# A nanobody against a Rickettsia lipoyl-binding domain

Our target was the lipoyl-binding domain of the dihydrolipoyllysine-residue succinyltransferase component of the 2-oxoglutarate dehydrogenase complex from Rickettsia felis. The site was a β-strand and the loops around it, and the binder was a nanobody of 114 residues.

Target sequence: SVKIIVPSLGESVTEATIAKWYKKEGDPVKTDELLLEIETEKVTLEVNAPCDGTIGKISKTDGANVAVGEEIGEIN

Starting nanobody: QVQLVESGGGLVQAGGSLRLSCAASGSLSSYSTMGWYRQAPGKQRELVAAIISYEFKAYADSVKGRFTLSRDNAKNTVYLQMNSLKPEDTAVYYCNVKDLREYWGQGTQVTVSS

Folding the sequences together gives this model.
């Protein structure tokens, strides 16, 4: 499985919010398919599938605060 | 040993489009981050868009929906498609690559006239 981890966005960006998931647990996904968006004060991060698979556990949902390095979901 | 070659800048009327390209002349890891920053006179350099590995595309909120970043891994090249340009997009745009080391292009001027 592949874990989805919030990447470093810059030295001054320490918090972010899940804006919306476009997939739910159990959904099939293909490489490069948009999975979710994460927003900071000035930047939106689009998270795309790195591989084909199935959405596994979603650890953080719409509206949740997240930090750099935090697991937010996975692909099986 | 990585050199970055930027192209595609210039003068364009508001509402117009430009496509920037940045080719890297060396080997990059599959974990490299490639993207664009910009700096307007009197302002700090700011992120415009970046591809982090293959999983994440970051966009400044001021350009989201108007700019699209893409990466051609076979050519080690990133493209920034800039649509619906506004005068406030006027800046020097810098290609940036983060791998084991950080590399910057020389910058290309984008000027959007009203």
């Amino acid at each position: 499985s592949v874990k989805i981890i919030v990447p470093s966005l810059g030295e001054s960006v320490t918090e972010a919010t899940i804006a919306k998931w476009y997939k739910k647990e159990g959904d099939p996904v293909k490489t490069d398919e948009l999975l979710l968006e994460i927003e900071t004060e000035k930047v939106t991060l689009e998270v795309n599938a790195p591989c084909d698979g199935t959405i596994g556990k979603i650890s953080k949902t719409d509206g949740a605060n997240v930090a750099v390095g935090e697991e937010i979901g996975e692909i099986n | 040993q990585v050199q970055l070659v930027e192209s595609g800048g210039g003068l364009v009327q508001a509402g117009g489009s430009l496509r920037l390209s940045c080719a890297a002349s060396g080997s990059l890891s599959s974990y490299s981050t490639m993207g664009w920053y910009r700096q307007a006179p009197g302002k700090q350099r700011e992120l415009v868009a970046a591809i982090i590995s293959y999983e994440f595309k970051a966009y400044a909120d001021s350009v989201k929906g108007r700019f699209t970043l893409s990466r051609d891994n076979a050519k080690n090249t990133v493209y920034l498609q800039m649509n619906s340009l506004k005068p406030e997009d006027t800046a020097v745009y810098y290609c940036n690559v983060k791998d084991l080391r950080e590399y910057w292009g020389q910058g290309t001027q984008v000027t959007v006239s009203s």

Every structure and binding effect here was estimated by computation and would need checking by experiment. Numbering runs sequentially along each chain and follows no antibody scheme.

In the starting model, the nanobody's CDR2 lay along the target strand from V43 to N48. Binder E55, K57, Y59 and framework D61 made backbone hydrogen bonds with target N48, E46, T44 and K42, respectively. Each mutant was made from, and compared with, the best design so far, which I'll call the reference.

## CDR2 along the target strand

Let's begin with K57->I and Y59->L. The lysine had paired with the backbone of target E46, while the tyrosine had paired with T44 and rested against E46. This mutant was computed to be highly unfavorable, and no reliable bound arrangement emerged. The strand pairing may have been disturbed, but neither substitution could be blamed alone.

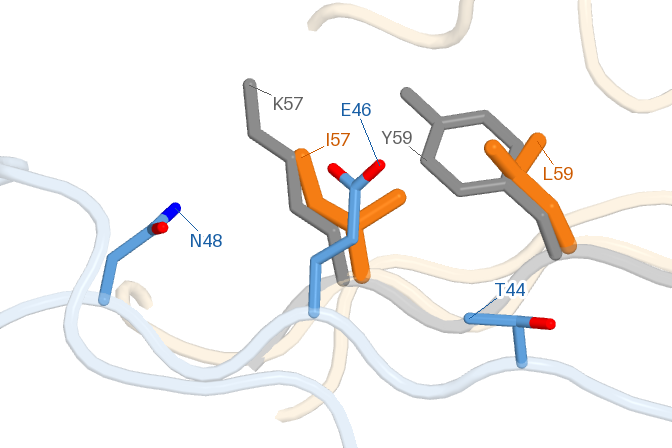
Binder Y59->L and K57->I near target T44, E46 and N48, with old side chains in gray, new ones in orange and target residues in blue. Throughout, dashed lines are the polar contacts of just the one model drawn; the text counts only contacts that most of the models share.

Next came Y54->F with A58->S. Binder Y54 had no lasting contact with the target, and A58 only grazed target V43, T44 and L45. The modelled interaction got much weaker, and the nanobody could not be placed with confidence. A hydroxyl might sit poorly beside those largely nonpolar residues, though the loss of the tyrosine's hydroxyl could also have mattered.

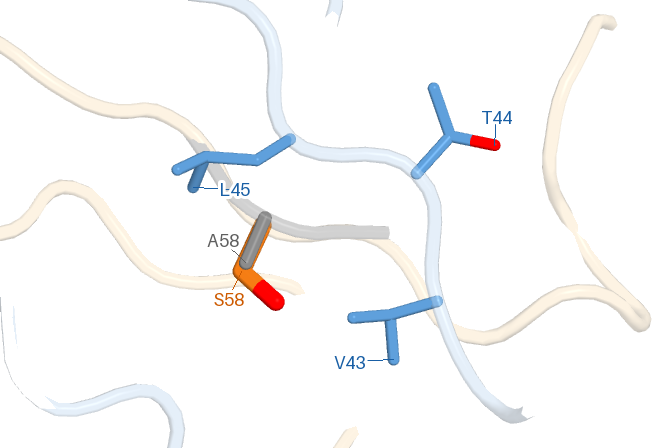
Binder A58->S beside target V43, T44 and L45.

K57->T replaced only the lysine paired with target E46. The modelled interaction was essentially unchanged, so the starting design remained the reference. Threonine kept the same main-chain bond, suggesting that lysine's length and charge added little.

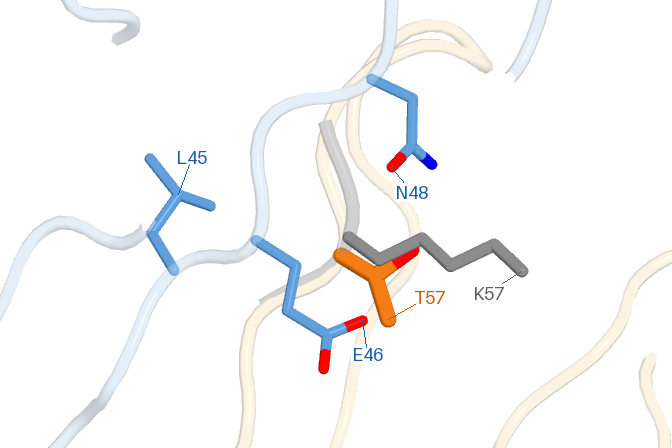
Binder K57->T with target L45, E46 and N48.

## The surfaces around target P7 and P50

F56->V shrank a side chain that had lain against target P7, L45 and V47. This was computed to be favorable, and the mutant became the reference. Valine still touched target P7 and V47. Losing a contact with L45 hardly explains a gain, but a compact, β-branched residue may have fitted more easily and favored the extended backbone needed for strand pairing.

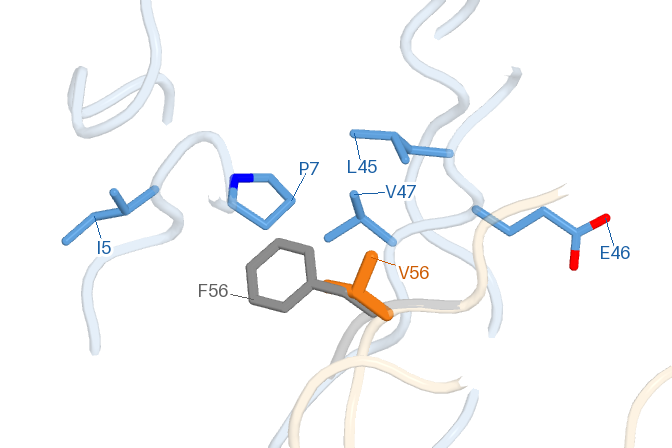
Binder F56->V among target P7, L45 and V47.

One position back, E55->F replaced a glutamate whose only steady contact in this reference was a backbone bond to target N48. The modelled interaction got stronger, and F55 was carried forward with V56. The phenylalanine kept that bond and packed against target P50. Aromatic rings often sit well on proline rings, which plausibly accounted for the gain.

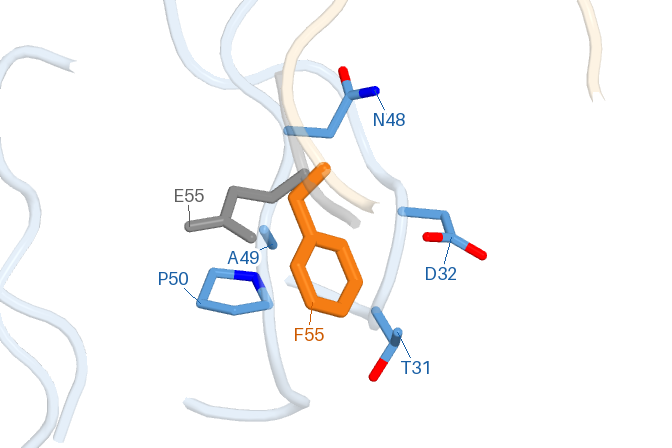
Binder E55->F near target N48, A49 and P50.

The next mutant combined K57->G and A58->V. The lysine had paired with target E46, and the alanine had brushed target L9, V43, T44 and L45. Together they were computed to be strongly unfavorable. Glycine retained the backbone bond and valine packed against target V43 and L45, so the contacts did not explain the loss. Glycine's flexibility or crowding by valine could have been responsible.

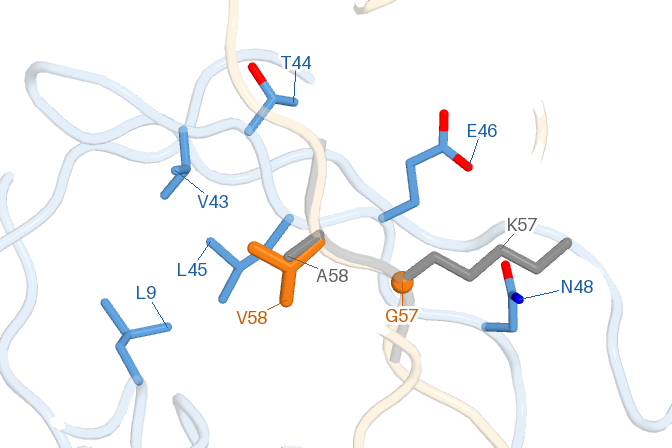
Binder A58->V and K57->G opposite target V43, T44, L45 and E46.

What about F55->I with V56->F? Binder F55 had bonded to target N48 and covered P50, while V56 touched target P7 and L45 in this model. The pair weakened the modelled interaction. Isoleucine kept the contacts at 55, and the restored phenylalanine reached target P7, L45 and V47. Both residues behind the earlier gains had been removed, so either could have mattered.

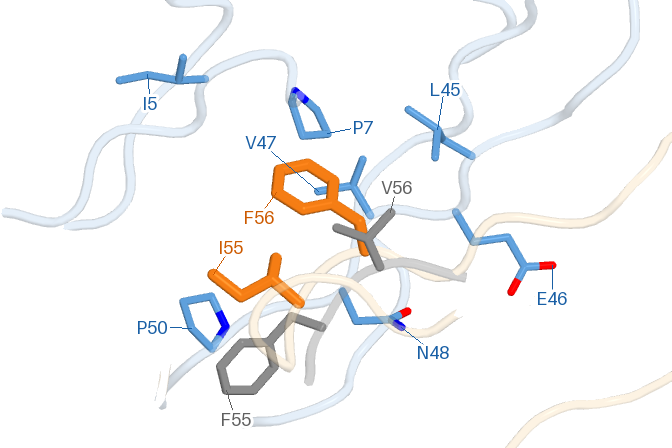
Binder F55->I and V56->F with target P7, L45, V47, N48 and P50.

F55->L changed just the residue at target N48 and P50. It was computed to be unfavorable, and the reference kept F55. Leucine still touched P50 and made a hydrogen bond from its backbone to N48, although the pairing between the two backbones was no longer seen there. Being hydrophobic was apparently not enough to match a flat ring.

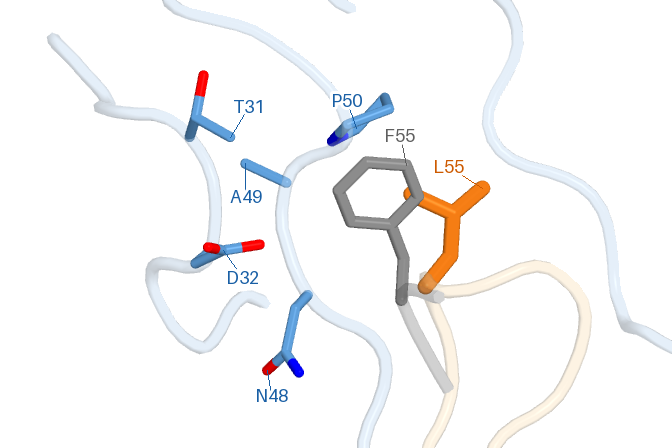
Binder F55->L beside target N48, A49 and P50.

## Across from target T44 to E46

Now consider K57->N with Y59->R. The old residues had paired with target E46 and T44, respectively, with the tyrosine ring leaning on E46. The modelled interaction became stronger, and both substitutions joined F55 and V56 in the reference.

The backbone bonds persisted, and arginine formed a salt bridge with target E46. Elsewhere, binder I52 gained contact with target P7, while binder K64 lost its salt bridge to target E37 and its contact with T44. A positive partner for the glutamate was an appealing explanation, but this mutant alone could not separate the substitutions.

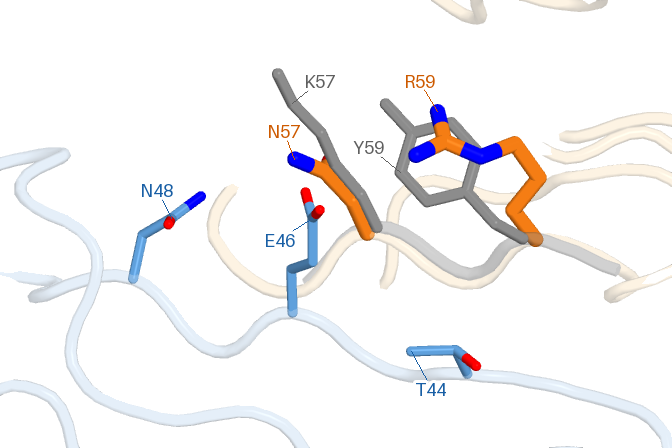
Binder Y59->R and K57->N facing target T44, E46 and N48.

N57->K put lysine back in place of the asparagine paired with target E46. The effect was computed to be about neutral, and N57 stayed. Lysine made the same backbone bond. Because undoing this half of the pair cost nothing evident, the preceding gain most likely came from Y59->R.

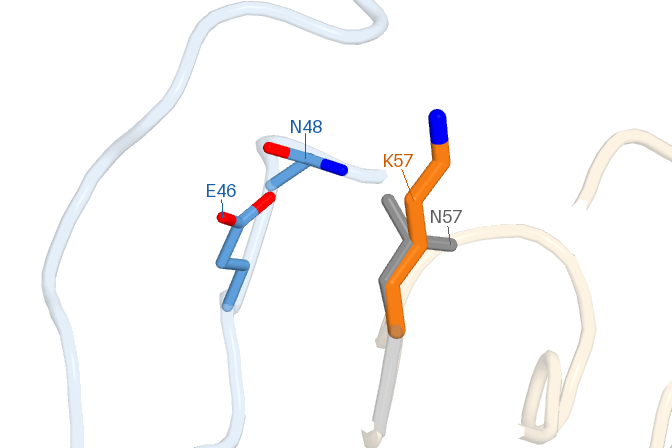
Binder N57->K near target E46 and N48.

The same N57->K was then combined with V56->F, where valine had touched target P7 and V47 and asparagine had paired with E46. This time the modelled interaction got far weaker. Lysine kept the pairing and phenylalanine added target L45, but binder I52 lost contact with target L9 and binder F55 lost a hydrogen bond to target N48. Since lysine alone had been tolerated, the bulky ring was the likely cause, perhaps by displacing its neighbors.

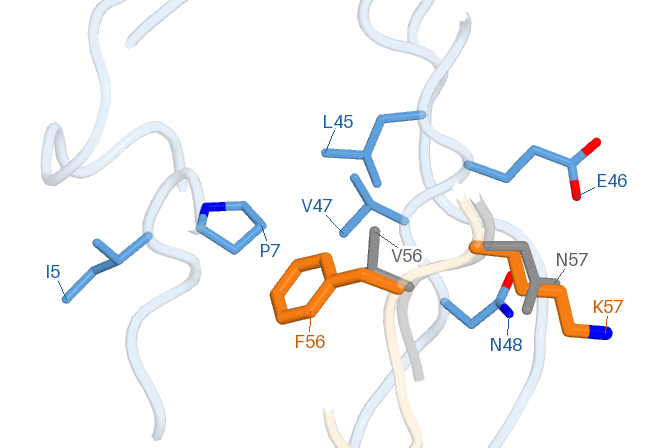
Binder V56->F and N57->K with target P7, L45, E46 and V47.

A58->P replaced the alanine lying lightly against target L9, V43, T44 and L45. It was computed to be very unfavorable, leaving no trustworthy model of the complex. Proline constrains the backbone and lacks an amide hydrogen, so it probably distorted the binder strand in the middle of the paired stretch.

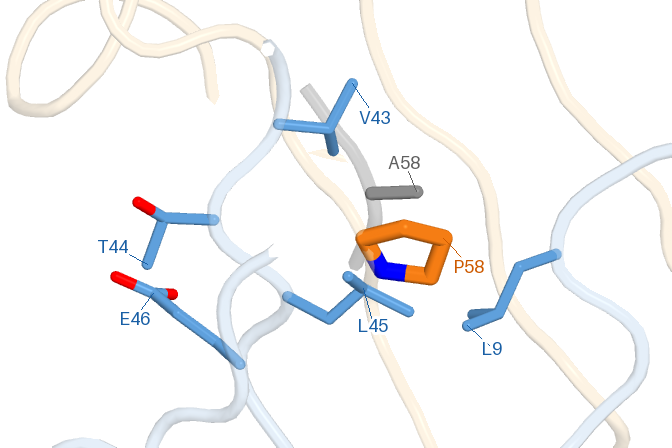
Binder A58->P beside target L9, V43, T44 and L45.

Then V56->I and A58->L enlarged both the valine on target P7 and V47 and the alanine skimming target L9 and V43 to L45. The modelled interaction weakened sharply, with no dependable placement from which to read contacts. Leucine may have been too large for the space at 58, although isoleucine's share was unknown.

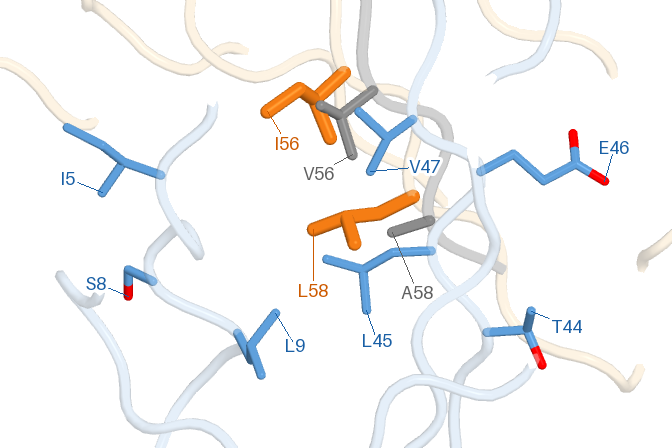
Binder V56->I and A58->L near target L9, T44, L45 and V47.

## Around target V47 and N48

V56->A trimmed the side chain that met target P7 and V47. The substitution was computed to be unfavorable. Alanine reached only P7, and binder F55 lost a hydrogen bond to target N48, although binder L47 gained contact with target L9. With phenylalanine apparently too large and alanine too small, valine seemed well matched to this nonpolar patch.

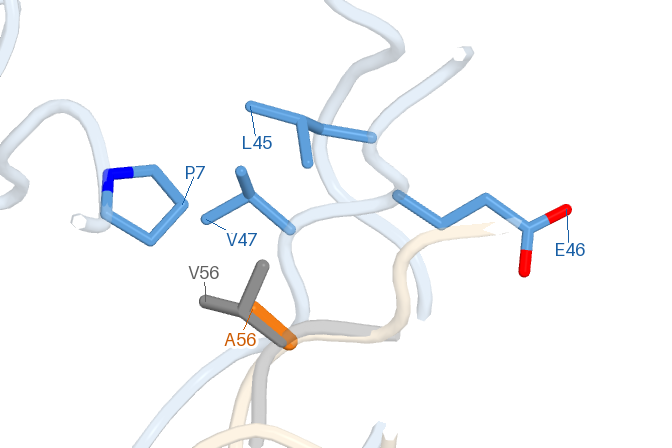
Binder V56->A with target P7, L45 and V47.

F55->L came up again, now in a reference where the phenylalanine hydrogen-bonded to target N48 and packed against both N48 and P50. Once more the modelled interaction got weaker. Leucine preserved the hydrogen bonds and the P50 contact but no longer packed against N48, which pointed to the ring's broad surface as the useful feature.

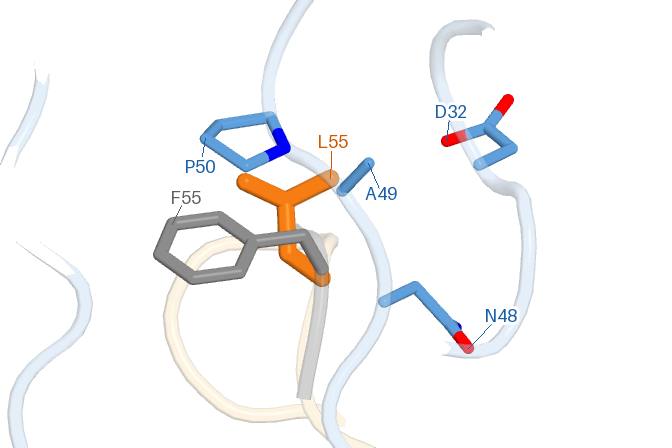
Binder F55->L near target D32, N48, A49 and P50.

S53->L arrived together with V56->H. The serine had no persistent target partner, and the valine sat on target P7 and V47. This combination was computed to be unfavorable. Leucine found no partner either, while histidine kept valine's contacts and added a hydrogen bond to the backbone of target N48. However, binder F55 lost its backbone pairing with N48, and binder I52 left target P7. The new bond may have come at the expense of the existing fit.

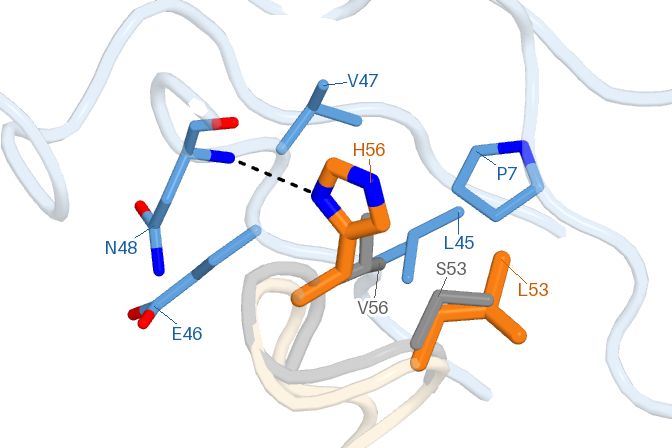
Binder V56->H and S53->L with target P7, V47 and N48.

F55->Y added a hydroxyl to the ring that rested on target N48 and P50. The modelled interaction held about steady, and F55 was retained. Tyrosine kept the hydrogen bonds to N48 and packed against target V47 and P50, consistent with either aromatic ring serving here.

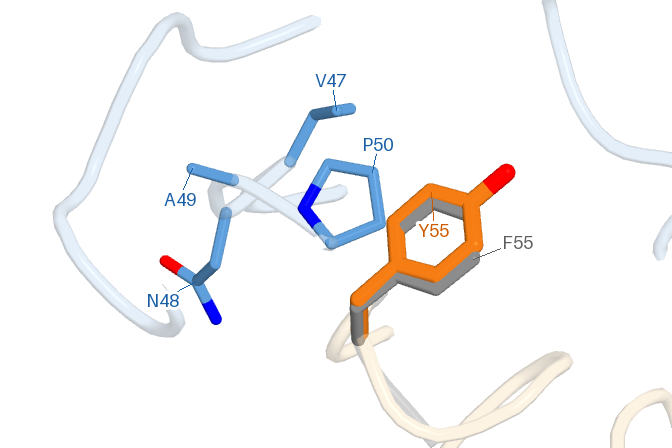
Binder F55->Y beside target V47, N48 and P50.

## The middle of the paired strands

Another mutant joined M34->I in CDR1 with R59->L. The methionine had made no regular target contact, whereas the arginine paired with target T44 and formed the salt bridge to E46. The computed effect was roughly neutral, so the reference stood.

Isoleucine stayed out of the interface, and leucine kept the backbone bond without the salt bridge. Binder K64 regained target T44, binder I52 lost target P7, and binder D61 came near the like charge of target E39. Notice what this did to our earlier explanation: the salt bridge appeared dispensable, and part of the gain from Y59->R may have come from removing tyrosine. Compensation by M34->I could not be excluded.

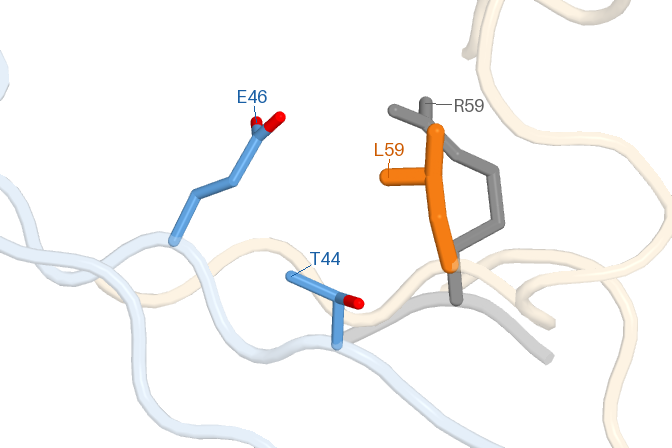
Binder R59->L opposite target T44 and E46.

N57->Y with A58->L changed the asparagine paired with target E46 and the alanine in glancing contact with target L9 and V43 to L45. The modelled interaction became much weaker, and no convincing bound structure was obtained. Crowding at 58 again seemed plausible, though the tyrosine could have contributed.

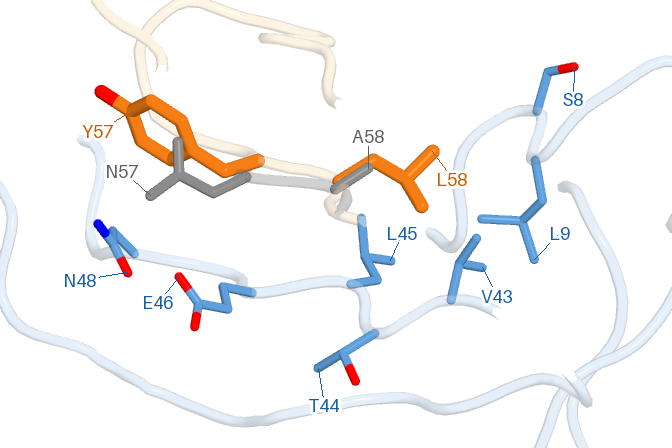
Binder N57->Y and A58->L near target L9, V43, L45, E46 and N48.

## The whole interface

The best design overall carried E55->F, F56->V, K57->N and Y59->R. Its modelled interaction was far stronger than that of the starting nanobody, and its interface was predicted with confidence.

Final nanobody: QVQLVESGGGLVQAGGSLRLSCAASGSLSSYSTMGWYRQAPGKQRELVAAIISYFVNARADSVKGRFTLSRDNAKNTVYLQMNSLKPEDTAVYYCNVKDLREYWGQGTQVTVSS

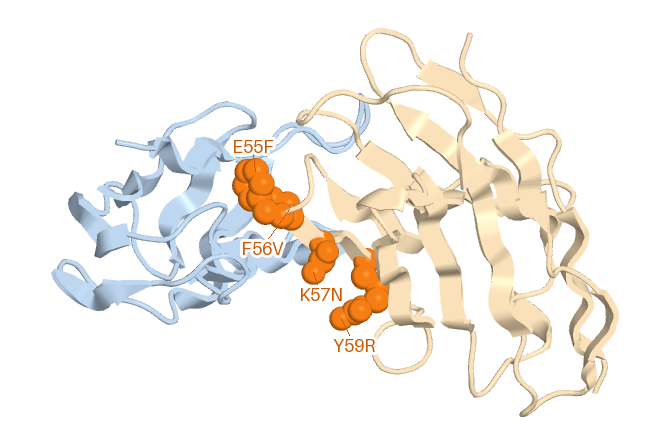
The whole final complex, with the target in pale blue, the binder in pale orange and side chains that differ from the start as orange spheres.

So what did this target want from a binder? The predictions favored an extended strand whose backbone at 55, 57, 59 and 61 paired with target N48, E46, T44 and K42. Around it, binder I52 packed against target P7 and L9, binder L47 met target V43, and binder D61 also hydrogen-bonded to target T44, though these three binder residues were never varied.

For side chains, the predictions favored an aromatic ring at binder 55, against target P50, and a compact valine at 56, against target P7 and V47. Position 57 accepted lysine, threonine or asparagine. At 59 they preferred arginine to tyrosine, although leucine did about as well as arginine when accompanied by M34->I.

They argued against leucine or glutamate at 55, phenylalanine or alanine at 56, and proline at 58. Alanine was the safest choice at 58, since every mutant that replaced it was computed to be much less favorable, even though only proline was tested alone. Throughout, added contacts were no guarantee of a predicted gain, and the favored side chains were those that seemed to fit while leaving the paired backbones undisturbed.